# Mutating a minibinder against a HigB family toxin

The target was a type II toxin-antitoxin system HigB family toxin from Bacteroidota.

Target sequence: MIIVNQRLVDEFSFKNASTRRSLATWRKITEEAIWKKKLDVIKSFPNAKMLANNRARFEIIHNKFRLIGQIYYDQKIVEIRFIGTHNEYDKIDPSTV

Starting binder: QHNFTPKELAAAIVVAEKAFDKVFKRAKKLAKKKKNKELDHLTDYSLDKVEDAKKEKDNPMFYYENLELYVEFLEYLIKKVEAQ

Predicted starting complex, target first:
């Protein structure tokens, strides 16, 4: 998949050094993957939650941090919409970020 | 893309719920038989995600799609574990 808006992840990993290895692993798996449908996403990340409107929530360092991607299956794009702590995620609307 | 009428979608949901119940029970039995904690966890997680989707009452198509997704996922996990 092609990752769009990777800057959000890079900024977060810079501010949160403990996430760098896990975010690098998430990036590598995602860039090496070809997701044609929702099943492919959860095969890559079994603990991912598929959201409405072709979004997915990914867990980073178990449940400490959450990443939201908008998936464009035809274009093979994952657009980063959100990354934050579990508490920050609880304050946002995952469908609108 | 499915182009269901509301009646057709309701019938499709009932069929998909039965398929999910069947594959869920099969996955739970296999996890116990093989003492596979990962399969057991992911099987319970699949049910949790299907139930979350059901709570979105204004989006029955999303519920149907999640039922179908987790039927496919549990079938995949069963095949993976049986091949080990």
């Amino acid at each position: 998949m092609i990752i769009v808006n990777q800057r959000l992840v890079d900024e977060f990993s810079f501010k949160n050094a403990s996430t760098r290895r896990s975010l690098a692993t998430w990036r590598k798996i995602t860039e090496e993957a070809i997701w044609k449908k929702k099943l492919d996403v959860i095969k890559s990340f079994p603990n991912a939650k598929m959201l409405a409107n072709n979004r997915a929530r990914f867990e980073i360092i178990h449940n400490k941090f959450r990443l939201i991607g908008q998936i464009y299956y035809d274009q093979k794009i994952v657009e980063i919409r959100f990354i934050g702590t579990h508490n920050e995620y609880d304050k946002i609307d995952p469908s609108t970020v | 893309q499915h182009n269901f009428t509301p009646k057709e979608l309701a019938a499709a949901i009932v069929v998909a719920e039965k398929a999910f119940d069947k594959v869920f029970k099969r996955a739970k039995k296999l996890a116990k038989k093989k003492k596979n904690k990962e399969l057991d966890h992911l099987t319970d997680y699949s049910l949790d995600k299907v139930e979350d989707a059901k709570k979105e009452k204004d989006n029955p198509m999303f519920y149907y799609e999640n039922l179908e997704l987790y039927v496919e996922f549990l079938e995949y996990l069963i095949k993976k574990v049986e091949a080990q």

All structures and binding effects described here were computed, and none was measured.

## Step 1: F62Y

F62Y had essentially no effect on predicted binding relative to the starting baseline. Phe62, in the binder's third helix, rested against target strand residues Leu51 and Ala52. Tyrosine kept that packing and added a hydrogen bond to the target's Met50 backbone, perhaps only replacing one with water. The baseline stayed unchanged.

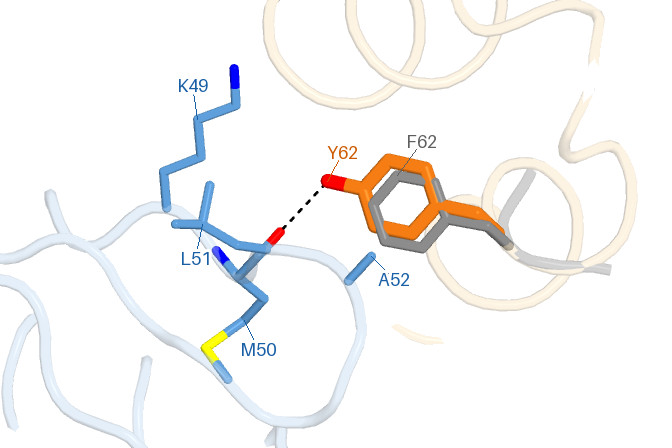
F62Y beside target Met50, Leu51 and Ala52, with the old side chain gray, the new one orange and target residues blue. In every panel, a dashed line is a polar contact in that particular model; the text goes by what most predictions agree on, which may be fewer bonds.

## Step 2: D52N

For D52N, the computed verdict was weaker binding. Asp52, in the binder's second helix, had formed a salt bridge with target Lys49. Asparagine has a similar shape but no charge, so losing that attraction probably mattered, although the variant could not be placed reliably.

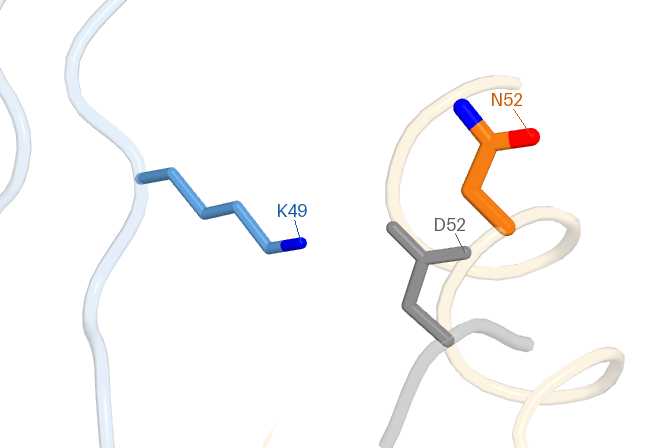
D52N beside target Lys49.

## Step 3: E72D

The expected effect of E72D on affinity was negligible. Shortening this third-helix side chain removed its salt bridge to target Lys37 but preserved packing against target Leu39. That bridge therefore seemed dispensable. The baseline kept Glu72.

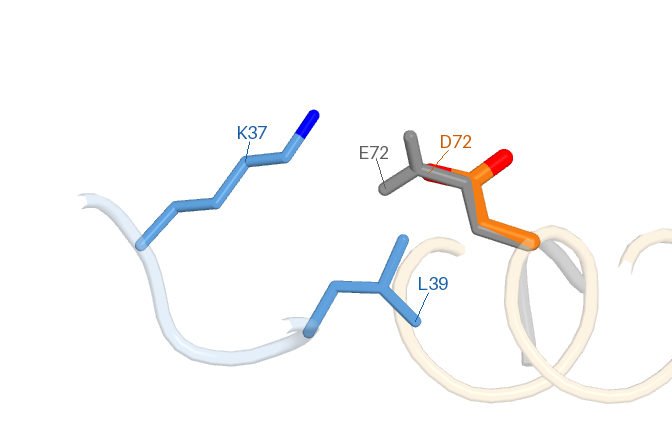
E72D with target Lys37 and Leu39.

## Step 4: L69Y

L69Y made the binder far less sticky in the prediction. Leu69, on the binder's third helix, had nestled among target Lys38, Leu39, Ile42 and Met50, between a helix and a strand. Tyrosine gave no dependable pose; its ring and hydroxyl probably suited this largely nonpolar site poorly.

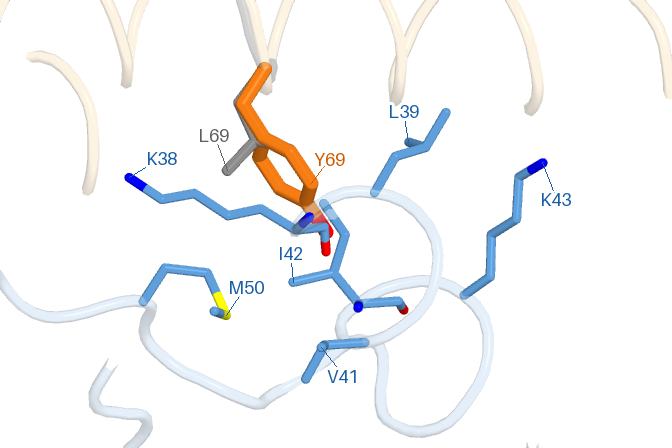
L69Y overlaid on the baseline pose, near target Lys38, Leu39, Ile42 and Met50.

## Step 5: D52E, E72D and Y76I

With D52E, E72D and Y76I, the binder was predicted to hold the target far more loosely. The original residues had contacted target Lys49, Lys37 with Leu39, and Lys43, respectively; the new arrangement was uncertain. Since E72D alone had been tolerated, suspicion fell on lengthening Asp52, removing the Tyr76 ring, or the combination.

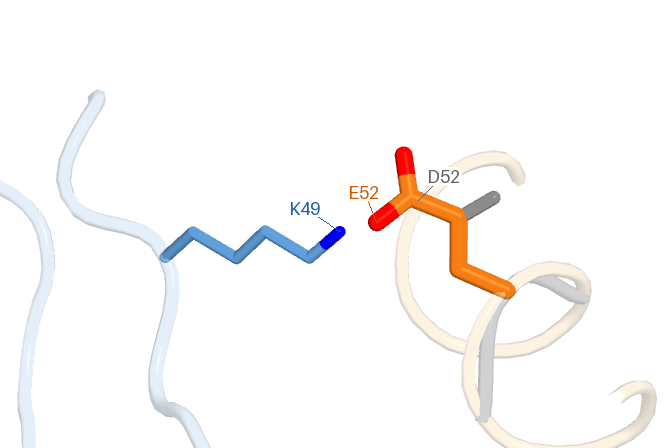
D52E overlaid on the baseline pose, beside target Lys49.

## Step 6: F73Q

F73Q greatly weakened predicted binding. Phe73, on the binder's third helix, had covered target Leu39 and Ile42. No trustworthy pose emerged with glutamine, whose polar amide was probably a poor partner for those hydrocarbon side chains.

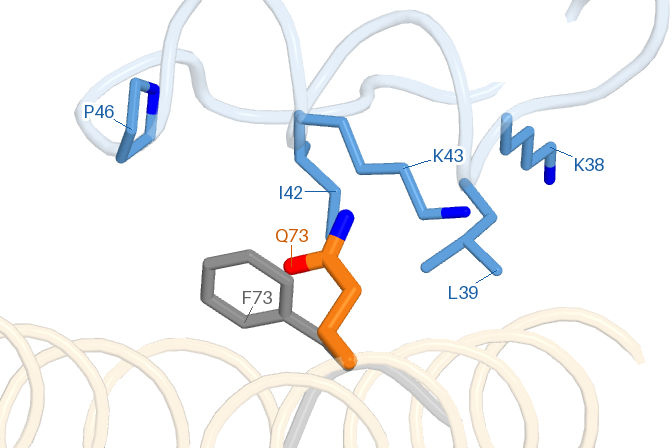
F73Q superimposed on the baseline pose, near target Leu39 and Ile42.

## Step 7: L69W

The modelled verdict on L69W was much worse binding. Tryptophan is hydrophobic, but its rigid double ring may have been too bulky for the space leucine filled beside target Leu39, Ile42 and Met50. Its own contacts remained unresolved.

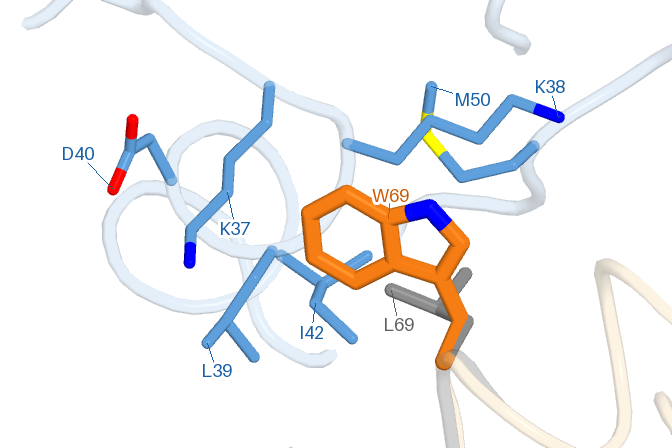
L69W laid onto the baseline pose, among target Lys38, Leu39, Ile42 and Met50.

## Step 8: F62I

The predicted effect of F62I on affinity was detrimental, and the variant's placement was uncertain. Phenylalanine and tyrosine had both lain against target Leu51 and Ala52, suggesting that a broad ring covered this strand better than a smaller, branched side chain.

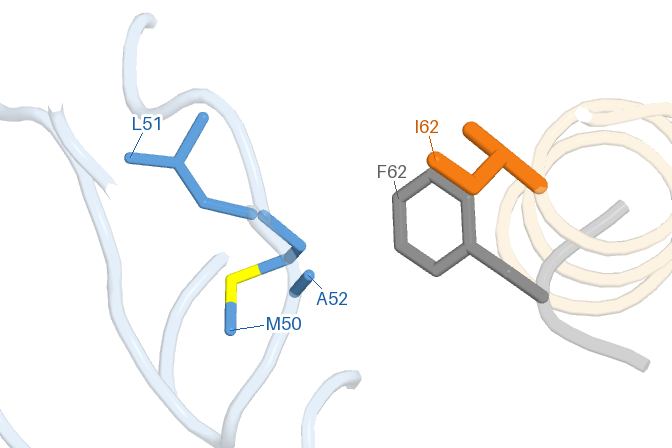
F62I with target Met50, Leu51 and Ala52.

## Step 9: N66S

N66S left the modelled binder about as sticky as before. Asn66, on the binder's third helix, only grazed target Met50, and the shorter serine made no lasting contact. There was apparently little to lose, and the baseline kept asparagine.

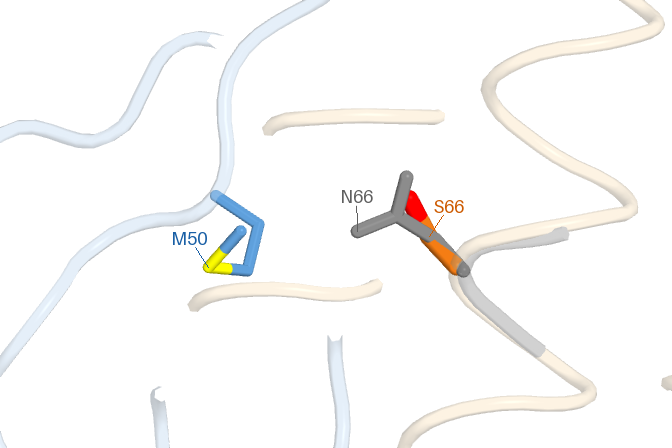
N66S near target Met50.

## Step 10: Y45H, D52M and E65M

With Y45H, D52M and E65M, much looser binding was expected. Binder Tyr45 had packed against target Asn47 and hydrogen-bonded to its backbone, while Asp52 and Glu65 had paired with target Lys49 and Lys38. Methionine cannot form either salt bridge, a plausible cause, but no reliable pose emerged and the individual effects were inseparable.

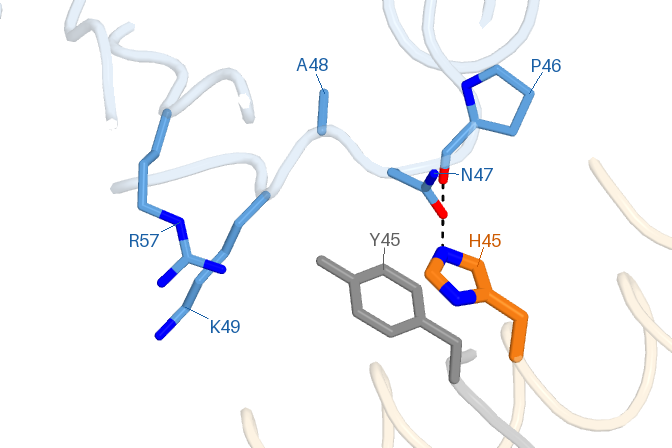
Y45H near target Pro46, Asn47 and Ala48.

## Step 11: H41Y, F62I and E72R

H41Y, F62I and E72R together sharply weakened computed binding and left the pose unclear. Binder His41 had only brushed target Asn47, and F62I had already been unfavorable alone. E72R may have added repulsion by putting a positive charge near target Lys37.

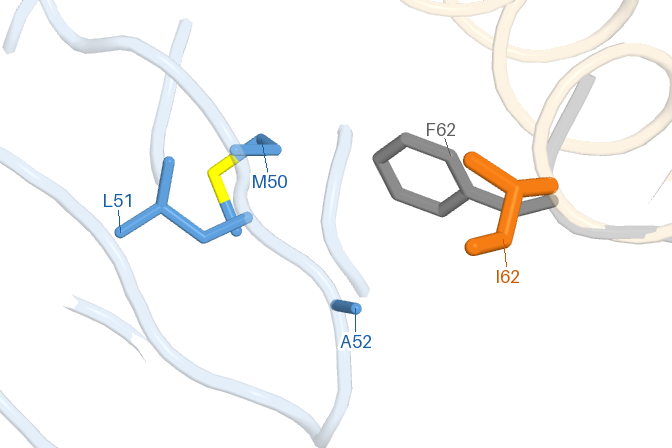
F62I overlaid on the baseline pose, beside target Met50, Leu51 and Ala52.

## Step 12: L69A

For L69A, the predicted verdict was far worse binding. Alanine, which yielded no convincing pose, probably left a gap where leucine had met target Lys38, Leu39, Ile42 and Met50. With both larger and smaller replacements disfavored, the site appeared to select for shape.

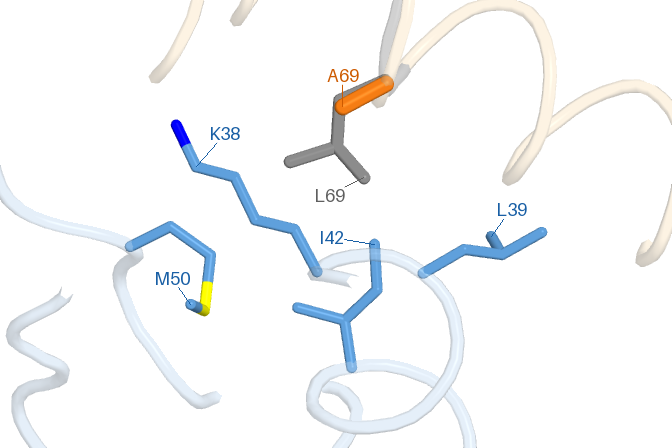
L69A superimposed on the baseline pose, among target Lys38, Leu39, Ile42 and Met50.

## Step 13: K49Y

The computed effect of K49Y on affinity was strongly beneficial. The binder's Lys49, on its second helix, had leaned against the target's own Lys49 and sat close to the positively charged target Arg57. Tyrosine kept the packing and hydrogen-bonded to both Arg57 and the target's Asn47 backbone, while binder Tyr45 lost its bond to that backbone.

Exchanging like-charge repulsion for hydrogen bonds likely explained the gain. This variant became the baseline.

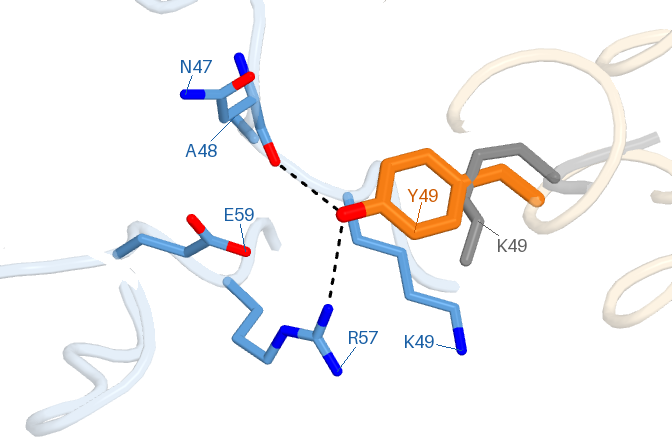
K49Y with target Asn47, Lys49 and Arg57.

## Step 14: D44N, N66I and K79E

Adding D44N, N66I and K79E made the binder stickier in the prediction. Binder positions 44 and 79 had no persistent target contact before or after. Ile66 lightly touched target Lys38 as well as Met50, and binder Phe73 gained packing against target Lys43.

These small shifts did not clearly explain the result, and no single mutation could be credited. All three entered the baseline.

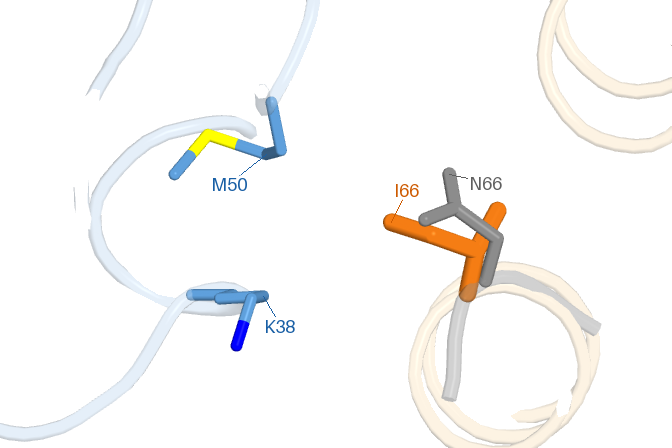
N66I near target Lys38 and Met50.

## Step 15: F73N

With F73N, the binder was predicted to grip more loosely. Phe73 had spanned target Leu39, Ile42, Lys43 and Pro46, whereas asparagine reached only Leu39 and Ile42. As with glutamine, a smaller polar group seemed unable to replace the ring, so phenylalanine stayed.

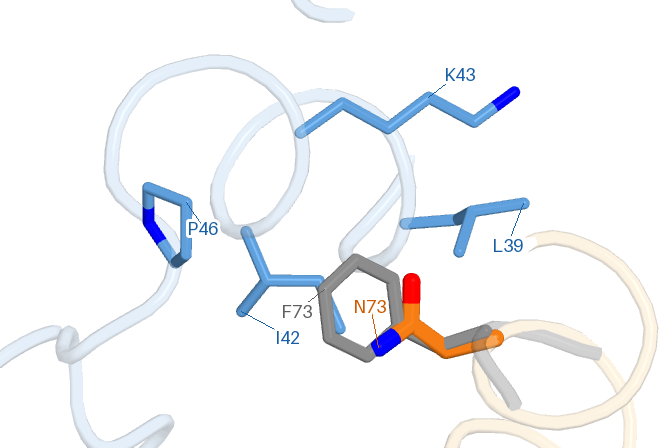
F73N with target Leu39, Ile42, Lys43 and Pro46.

## Step 16: Y45Q

Y45Q improved predicted binding. In the baseline, the binder's second-helix Tyr45 merely rested against target Asn47. Glutamine instead hydrogen-bonded to the backbone of target Pro46, suggesting that a flexible amide suited this loop once binder Tyr49 had taken over the bond to Asn47. The mutation was kept.

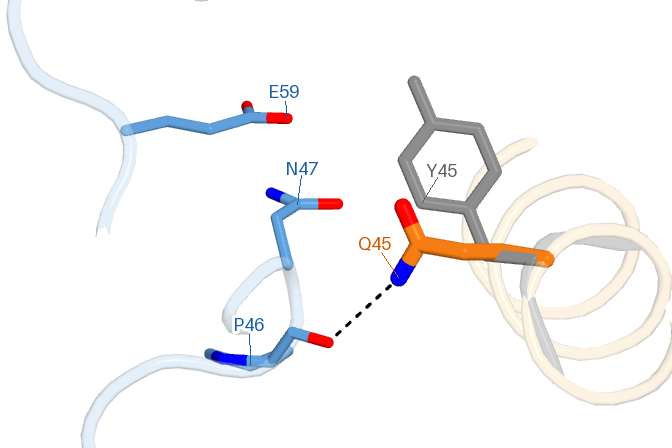
Y45Q beside target Pro46 and Asn47.

## The resulting design

The best design carried D44N, Y45Q, K49Y, N66I and K79E. It was predicted to bind far better than the starting binder, with a confidently modelled interface.

Final binder: QHNFTPKELAAAIVVAEKAFDKVFKRAKKLAKKKKNKELDHLTNQSLDYVEDAKKEKDNPMFYYEILELYVEFLEYLIEKVEAQ

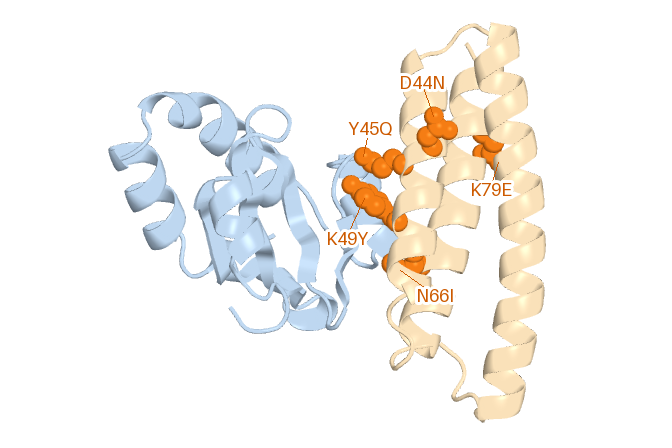
The final complex, with the target pale blue, the binder pale orange and side chains that differ from the start as orange spheres.

## What this target wanted from a binder

On the binder's third helix, the predictions favored well-fitted nonpolar packing: leucine at 69 between the target's helix and strand, phenylalanine at 73 over target Leu39 and Ile42, and an aromatic ring at 62 against target Leu51 and Ala52. Binder Glu65, Tyr70 and Tyr76 contacted target Lys38, Ile42 and Lys43, respectively, but were never tested individually.

On the second helix, they favored polar complementarity: aspartate at 52 opposite target Lys49, tyrosine at 49 bonding to target Arg57 and Asn47, and, in that setting, glutamine at 45 reaching the target's Pro46 backbone.

The predictions argued against resizing binder Leu69, putting polar amides at 73, removing the ring at 62, neutralizing Asp52, or leaving a positive charge beside target Arg57.